Designing an antibody Fv against ribosomal protein uL24

The target is large ribosomal subunit protein uL24 from an unclassified Candidatus Dependentiae bacterium, with the sequence: MKMKKNDLVVVVSGDDKGKTGPIIDVSSKKGKVKVQNVGVAVRHARARRQGETSGIRKQERWIDASNVKKIEQ

The starting heavy and light variable domains are: VH: EVKLVESGGGLVQPGGSRKLSCAASGFTFSKYSMAWVRQAPGKGPEWVAFINVDGDITYYADTVTGRFTISRENAKNTLYLEMSSLRSEDTAMYYCARPGRERNPVDELAYWGQGTSVTVSS VL: DVVMTQTPLSLPVSLGDQASISCRSSQSVLYNKNTNFLHWYLQKPGQSPKLLIYKASNRASGVPDRFSGSGSGTDFTLKISRVEAEDLGVYFCSQSLFSPQTFGGGTKLEIK

The two are predicted to dock like this:
């Protein structure tokens, strides 16, 4: 897999087709990447310690590396 | 000289349909991604739809998804926007725009047409 | 979507004054620590927007050197060193790093 963290990409397939952003994480073993602001899901962050409050978090989902293409700069 | 000339606007009833065209000249149209940008009176521009060079990658603003379709005919140097289920909120000047560089979806919109007006009123 | 906030909304000036317009993005538009995907446009009355400054500080072709852009990350400024009558209109900033490209609400430069 030729994708690296911080590569600027466009999504070429799937639900987020056409979206752009830098790669923020790579899983070479699974052949997946995360792209900033792409595939963002809203999650409730559960309190993990007594006294913490639950919150809302936004997280990019993993997408197949084959679904992105580098934008050359 | 790069030229982009929009046409097809006008007055339309709510729920109606329109197809806009943009005639391109002065550059190799097939090498550039294209966008439609609209601007409601007194507001900032809104990037509405994007299409890559081959037409196989498109992207739409949430405000128009499912109602608008961007397409292109590279052999005719023409970009299109099909609009359906039109609402009063779609009233705007519609611009065809070209990025600064070939095949680049993150470039600034360096060239804009003069626009075609769409008015949706009952 | 990345929200672009411009201040002021209206900027009255006298001809020959210096003018300064601010743009703030809701998240950083700086790529690879060296390229800001932030752009400025001028829309003169009755006209379409015209690109002035791209990638924060580069003047587009034919733009006079009295226009300059600066800033990085989330905070950007457009300066006009000596306002001329042809500079009047509405200025927009935009970002293009993230889809959709987004624009500010505009700053109207007008005569006092």
């Amino acid at each position: 897999m030729k994708m690296k963290k911080n590569d600027l990409v466009v999504v070429v397939s799937g639900d987020d087709k056409g979206k752009t952003g830098p790669i923020i994480d790579v899983s070479s073993k699974k052949g997946k990447v995360k792209v900033q602001n792409v595939g963002v899901a809203v999650r409730h962050a559960r309190a993990r310690r007594q006294g913490e409050t639950s919150g809302i978090r936004k997280q990019e989902r993993w997408i197949d590396a084959s679904n992105v293409k580098k934008i050359e700069q | 000289e790069v030229k982009l000339v929009e046409s097809g606007g006008g007055l339309v009833q709510p729920g109606g349909s329109r197809k806009l065209s943009c005639a391109a000249s002065g550059f190799t149209f097939s090498k550039y991604s294209m966008a439609w940008v609209r601007q409601a009176p007194g507001k900032g521009p809104e990037w509405v739809a994007f299409i890559n060079v081959d037409g196989d990658i498109t992207y739409y603003a949430d405000t128009v998804t499912g109602r608008f379709t961007i397409s292109r005919e590279n052999a005719k140097n023409t970009l299109y926007l099909e609009m359906s289920s039109l609402r009063s909120e779609d009233t705007a000047m519609y611009y065809c725009a070209r990025p600064g560089r070939e095949r680049n979806p993150v470039d600034e919109l360096a060239y804009w047409g003069q626009g075609t007006s769409v008015t949706v009123s009952s | 979507d990345v929200v672009m906030t411009q201040t002021p909304l209206s900027l009255p000036v006298s001809l020959g004054d210096q003018a300064s317009i601010s743009c703030r993005s809701s998240q950083s538009v700086l790529y690879n620590k060296n390229t800001n995907f932030l752009h400025w446009y001028l829309q003169k009355p009755g006209q379409s927007p015209k690109l002035l400054i791209y990638k924060a500080s580069n003047r587009a072709s034919g733009v006079p050197d009295r226009f300059s852009g600066s800033g990085s990350g989330t905070d950007f400024t457009l300066k006009i060193s000596r306002v001329e009558a042809e500079d009047l209109g509405v200025y927009f900033c935009s970002q293009s790093l993230f889809s959709p490209q987004t624009f500010g609400g505009g700053t109207k430069l007008e005569i006092k």

The site spans target strand residues Asn6 to Leu8, Val10, Val11 and Gly18 to Pro22, with loop residues Val12, Lys17, Gln36, Asn37 and Ile71 to Gln73. Numbering is sequential along each chain, and antibody residues are marked heavy or light. Every structure here is computed, and every verdict on binding comes from those models rather than from measurement. Each candidate is built on the baseline, the best design so far.

1. Heavy Y59N replaces a CDR-H2 tyrosine that rests against target Gly18 and Lys19. Does it favour or disfavour binding? Prediction: It does neither, and the baseline stays. Heavy Asn59 keeps Gly18 but loses Lys19, which suggests that the ring's contact with this lysine contributes little.

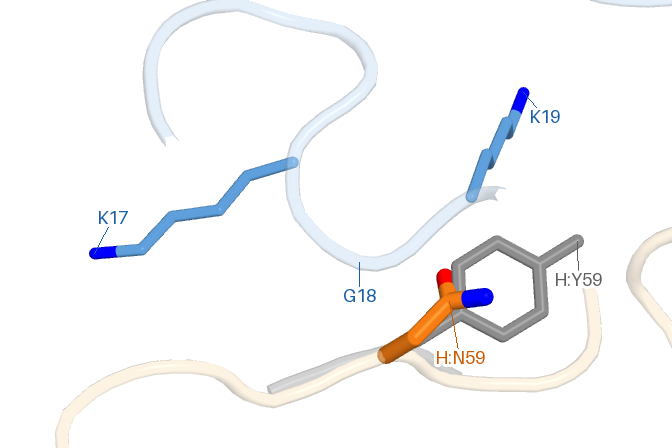
Heavy Y59N beside target Lys17, Gly18 and Lys19, with the old side chain gray, the new one orange and target residues blue. Only one of the repeated predictions is pictured each time, with dashes for its possible hydrogen bonds; the text counts only contacts that most of the models share.

2. In heavy T58I/V106D, the threonine only grazes target Lys17 and Gly18, while the CDR-H3 valine packs against target Thr20 and Ile71. How does this candidate fare against the baseline? Prediction: It fares far worse, with no reliable docked arrangement. A carboxylate against a largely nonpolar patch would be costly to strip of water, though the two replacements cannot be separated.

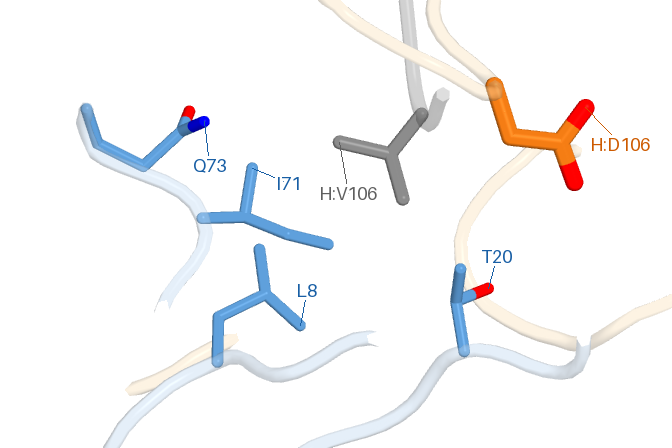
Heavy V106D, overlaid on the baseline pose, with target Leu8, Thr20, Ile71 and Gln73.

3. Light L97F/F98V alters CDR-L3, where the leucine touches target Leu8 and hydrogen-bonds through its backbone to Thr20, and the phenylalanine covers target Gly21, Pro22, Gln36 and Asn37. Does it weaken or strengthen the association? Prediction: It weakens it greatly. Light Phe97 reaches Pro22 but loses the Thr20 bond, light Val98 covers only Gln36 and Asn37, and light Tyr31 leaves target Asn6. Moving the bulk along the loop seems to spoil its fit, despite new contacts with target Gln73.

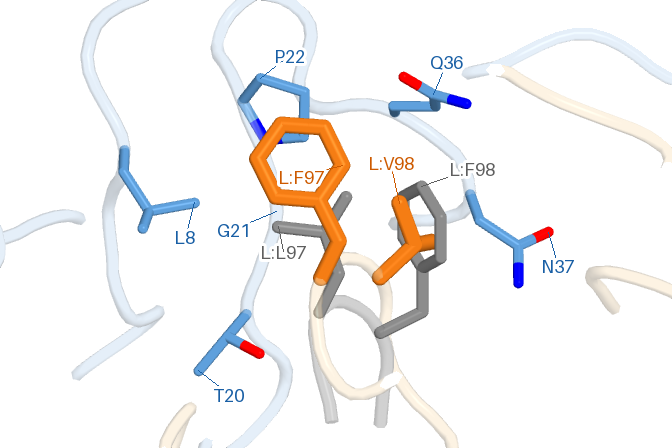
Light L97F/F98V with target Leu8, Thr20, Gly21, Pro22, Gln36 and Asn37.

4. Heavy D56Y/R101K comes with light F37Q. The aspartate's backbone hydrogen-bonds to target Lys17, the arginine brushes target Gln73, and the phenylalanine brushes target Leu8 and Gln73. Is binding favoured or disfavoured? Prediction: It is strongly disfavoured, and the model cannot place the antibody with confidence. Tyrosine could in principle keep a backbone bond, so these contacts do not explain the drop. Lost negative charge or altered loop shape may contribute.

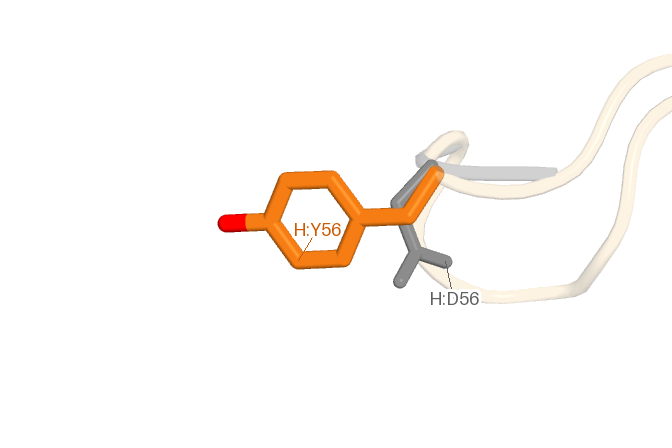
Heavy D56Y, overlaid on the baseline pose, with no target residue near enough to draw.

5. Heavy I57V/V106L comes with light F37Y. The isoleucine lies against target Val12 and Lys17, the valine against target Thr20 and Ile71, and the phenylalanine just reaches target Leu8 and Gln73. How does this compare with the baseline? Prediction: It fares worse. The shorter heavy Val57 loses Lys17, heavy Leu106 adds Leu8 as neighbouring Pro105 leaves Thr20, and light Tyr37 grazes only Leu8. Side-chain size may matter here even when the chemistry is similar.

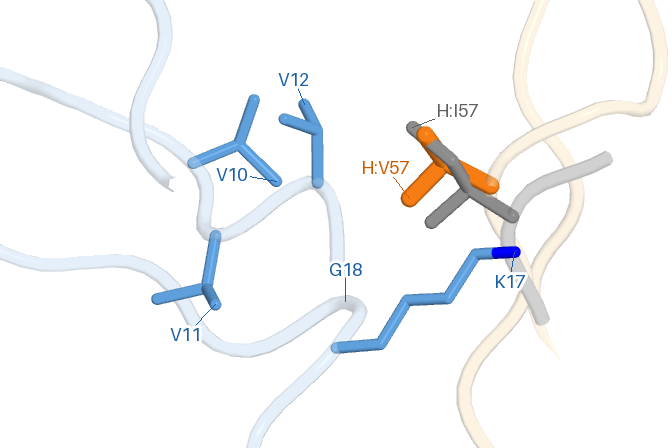
Heavy I57V with target Val10, Val11, Val12, Lys17 and Gly18.

6. Light Q27H/F98L/S99Q changes the glutamine bonded to target Gln36 and Asn37, the ring over target Gly21 and Pro22, and a serine that touches target Lys19 and hydrogen-bonds to Gly18 and Thr20. Is the association weakened or strengthened? Prediction: It is greatly weakened, leaving no trustworthy pose. Glutamine may be too long to reproduce the serine's close bonds, and leucine lacks a flat face, but no replacement can be singled out.

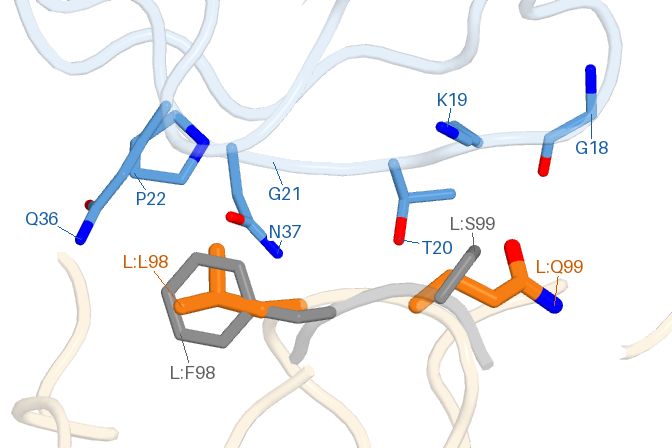
Light F98L/S99Q with target Gly18 to Pro22, Gln36 and Asn37.

7. Heavy S33D changes a CDR-H1 serine that has no consistent contact with the target. Does it favour or disfavour binding? Prediction: It favours binding and becomes the baseline. Heavy Asp33 makes no steady contact either, although heavy Val106 now reaches target Leu8. That contact also appears in candidates that do not improve, so longer-range attraction to this lysine-rich target is a plausible alternative explanation.

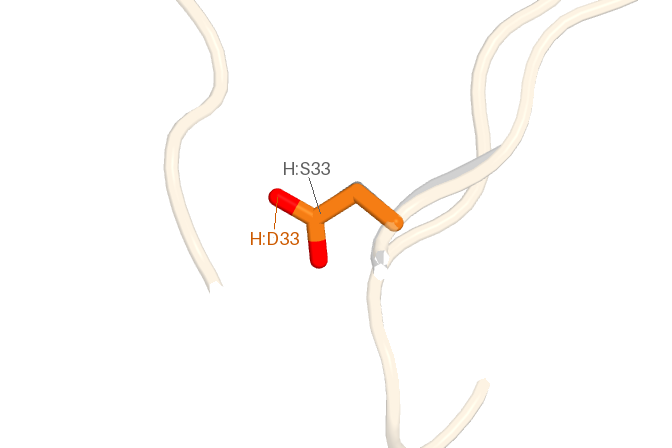
Heavy S33D, with no target residue near enough to draw.

8. Heavy I57E with light L97T/F98Q makes three hydrophobic residues polar. They lie, respectively, against target Val12 and Lys17, against Leu8, and across Gly21, Pro22, Gln36 and Asn37. How does the candidate fare? Prediction: It fares far worse than the baseline, and its placement is uncertain. Glutamate might pair with Lys17, but that probably cannot repay the loss of so much nonpolar surface.

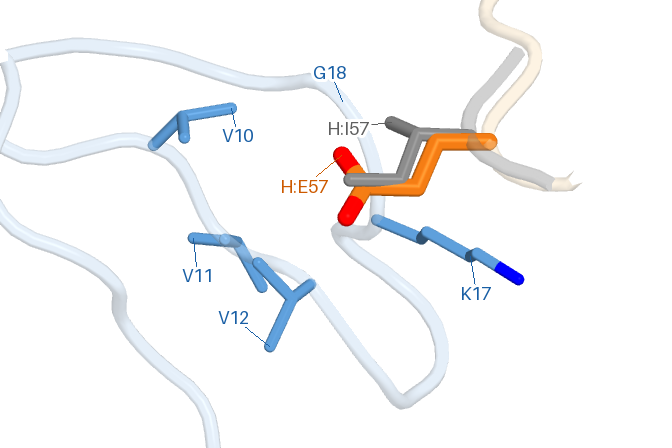
Heavy I57E, overlaid on the baseline pose, with target Val10, Val11, Val12, Lys17 and Gly18.

9. Light Y31W/L97A replaces two residues that share target Leu8. The CDR-L1 tyrosine also packs against target Asn6 and Pro22 and hydrogen-bonds to the target backbone. Does this weaken or strengthen the association? Prediction: It weakens it sharply, and no dependable complex emerges. Tryptophan is bulkier and lacks the hydroxyl, while alanine probably falls short of Leu8. Either could be responsible.

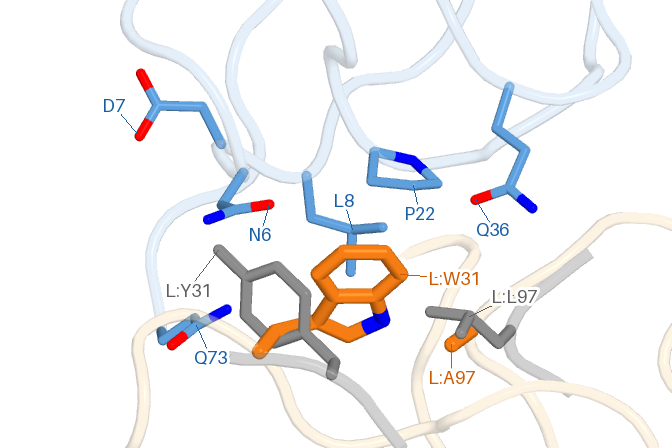
Light Y31W/L97A with target Asn6, Asp7, Leu8, Pro22, Gln36 and Gln73.

10. Light S96Q/L97I/F98S changes a serine that skims target Thr20, the leucine at target Leu8 and Thr20, and the ring spanning target Gly21, Pro22, Gln36 and Asn37. Is binding favoured or disfavoured? Prediction: It is strongly disfavoured. Light Gln96 has no steady contact, and light Ile97 trades Leu8 and the Thr20 bond for Pro22. Light Ser98 hydrogen-bonds to Gln36 and Asn37, but exposed polar bonds apparently cannot make up for the lost packing. Light Tyr31 again leaves target Asn6.

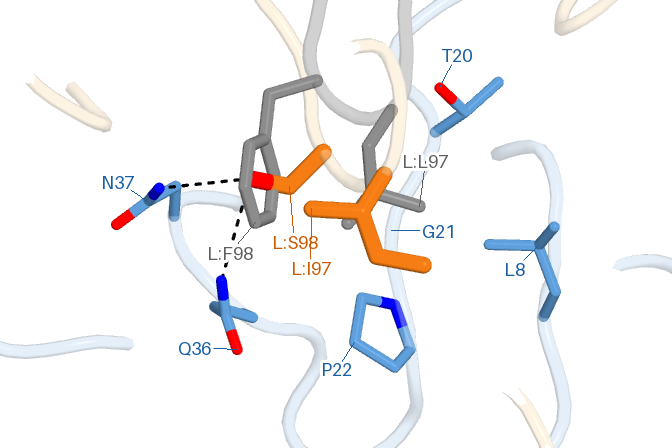
Light L97I/F98S with target Leu8, Thr20, Gly21, Pro22, Gln36 and Asn37.

11. Heavy V53A comes with light N34V/S99T. Only the serine contacts the target consistently, lying against Lys19 and hydrogen-bonding to Thr20. How does this compare with the baseline? Prediction: It fares better, and all three replacements carry forward. Light Thr99 keeps those contacts, regains the starting design's bond to the target Gly18 backbone, and bonds to Thr20 through its own backbone. The other two still make no steady contact. Threonine retains the hydroxyl and may stiffen the loop, although its contribution is not isolated.

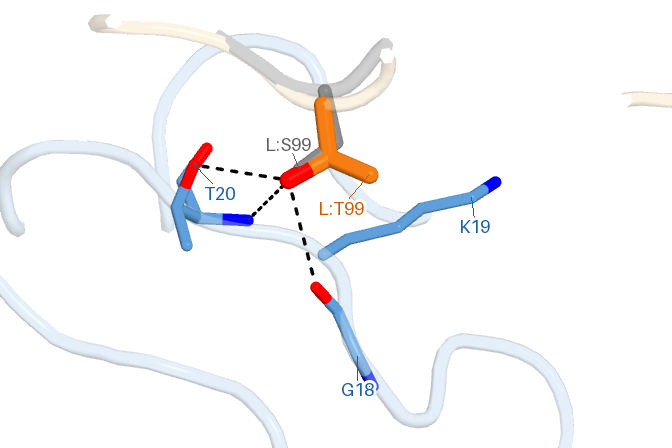
Light S99T with target Gly18, Lys19 and Thr20.

12. Heavy D56T with light Y31W/L97R changes the aspartate whose backbone bonds to target Lys17, the tyrosine on target Asn6, Leu8 and Pro22, and the leucine at target Leu8 and Thr20. Is the association weakened or strengthened? Prediction: It is much weaker, with no credible binding mode. Arginine would bring charge against nonpolar Leu8, and the candidate as a whole is more positive, which may suit a basic target poorly.

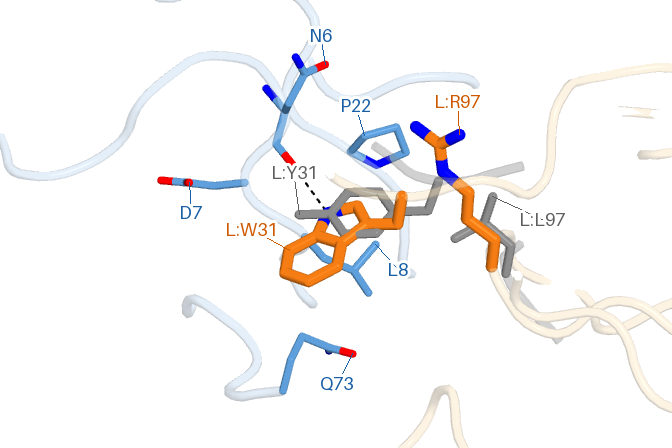
Light Y31W/L97R with target Asn6, Asp7, Leu8, Pro22 and Gln73.

13. Heavy R101S shortens a CDR-H3 arginine that makes glancing contact with target Gln73. Does it favour or disfavour binding? Prediction: It does neither, so the arginine stays. Heavy Ser101 has no steady contact, and light Thr99 loses the bond from its own backbone to target Thr20. Neither interaction seems decisive, and removing a positive charge is evidently not enough to improve the prediction.

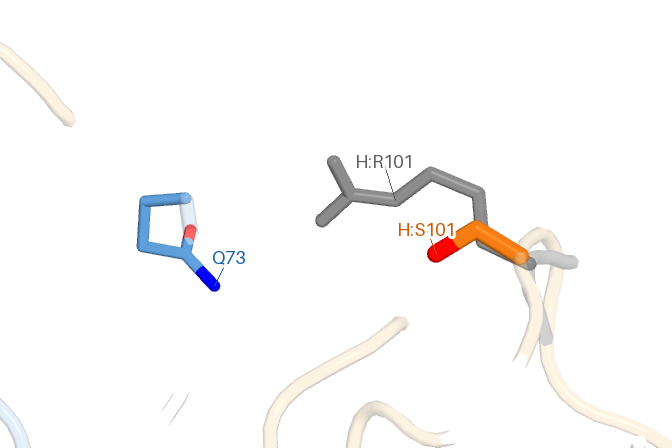
Heavy R101S with target Gln73.

14. Heavy Y59H/V106M comes with light N32L. The tyrosine touches target Lys19, the valine meets target Leu8, Thr20 and Ile71, and the asparagine hydrogen-bonds to target Asn6. How does the candidate fare? Prediction: It fares far worse than the baseline. Heavy His59 adds a bond to the target Lys17 backbone and heavy Met106 keeps the valine's partners, but light Leu32 can only pack against Asn6. Light Leu97 loses Leu8 and Thr20, and heavy Pro105 leaves target Val10. The longer methionine may crowd these residues, and the missing Asn6 bond may also count.

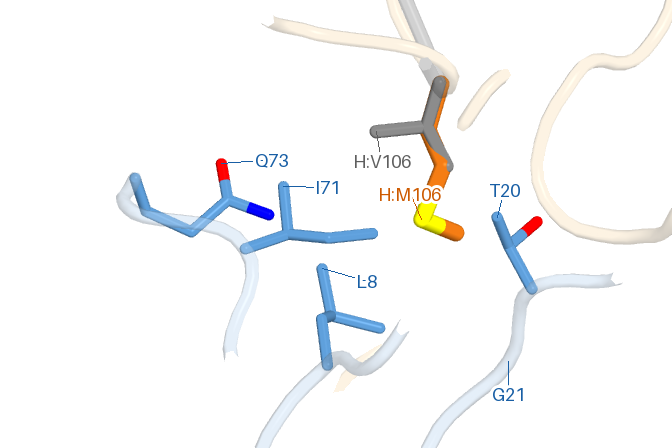
Heavy V106M with target Leu8, Thr20, Gly21, Ile71 and Gln73.

15. Heavy N52D/D107S adds a negative charge in CDR-H2 and removes one in CDR-H3, at positions without steady target contact. Does it weaken or strengthen the association? Prediction: It strengthens it, and the pair joins the baseline. Neither new residue engages the target, and heavy Pro105 loses target Thr20, so contacts do not account for the gain. Net charge is unchanged, leaving charge placement or loop shape as possible causes.

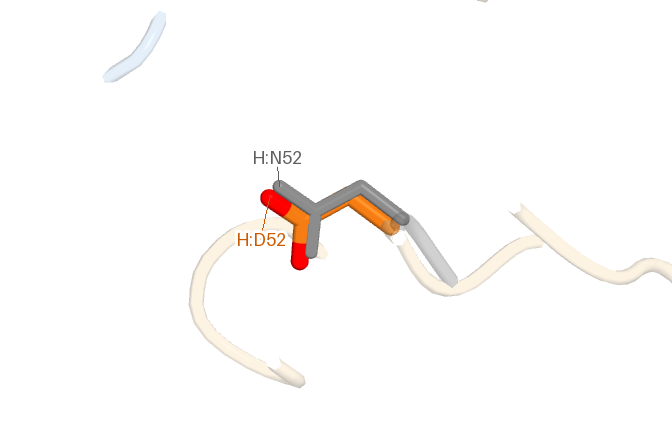
Heavy N52D, with no target residue near enough to draw.

16. Light V34N restores the original asparagine in place of a valine that has no consistent target contact. Is binding favoured or disfavoured? Prediction: Neither, and the valine stays. Light Asn34 makes no steady contact either, which suggests that N34V contributed little to candidate 11.

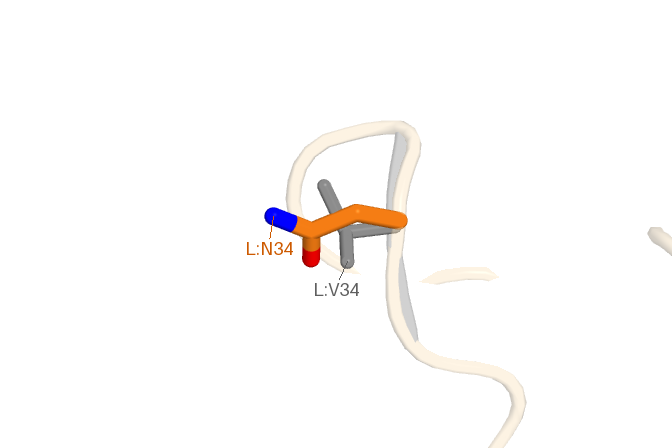
Light V34N, with no target residue near enough to draw.

The best design is candidate 15, carrying heavy S33D/N52D/V53A/D107S and light N34V/S99T: VH: EVKLVESGGGLVQPGGSRKLSCAASGFTFSKYDMAWVRQAPGKGPEWVAFIDADGDITYYADTVTGRFTISRENAKNTLYLEMSSLRSEDTAMYYCARPGRERNPVSELAYWGQGTSVTVSS VL: DVVMTQTPLSLPVSLGDQASISCRSSQSVLYNKVTNFLHWYLQKPGQSPKLLIYKASNRASGVPDRFSGSGSGTDFTLKISRVEAEDLGVYFCSQSLFTPQTFGGGTKLEIK

It is predicted to bind far better than the starting design, with a confidently modelled interface. That interface includes a hydrogen bond from heavy Asn104 to the target Glu72 backbone, and light Phe37 packed against target Leu8 and Gln73.

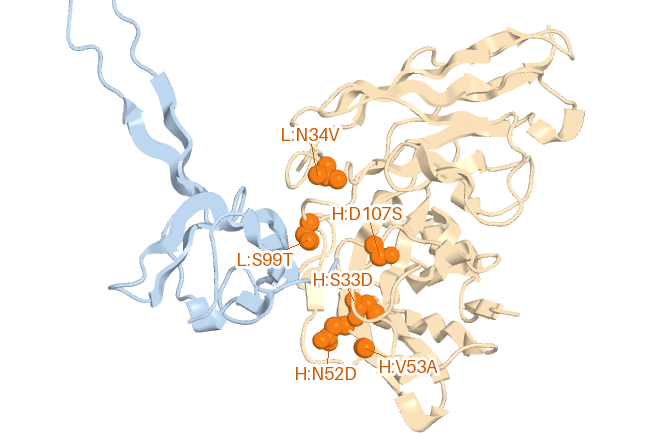
The final complex, with the target pale blue, the antibody pale orange and side chains that differ from the start as orange spheres.

For this target, the predictions favour keeping a closely fitted hydrophobic centre: light Tyr31 and Leu97 around target Leu8, the flat ring of light Phe98 over target Gly21 and Pro22, compact heavy Pro105 and Val106 at target Ile71, and heavy Ile57 at target Val12 and Lys17. They favour a small hydroxyl side chain at light 99 for target Gly18 and Thr20, with the amides of light Gln27 and Asn32 facing target Asn37 and Asn6, and heavy Asp56 retained beside target Lys17.

The predictions disfavour charging, shrinking or enlarging the central hydrophobic residues, although that evidence comes from combined replacements. Heavy 59, heavy 101 and light 34 each tolerate the substitution tried alone. Most retained replacements lie outside direct contact, including aspartates at heavy 33 and 52, so the predictions favour preserving the central contacts and adjusting the positions around them.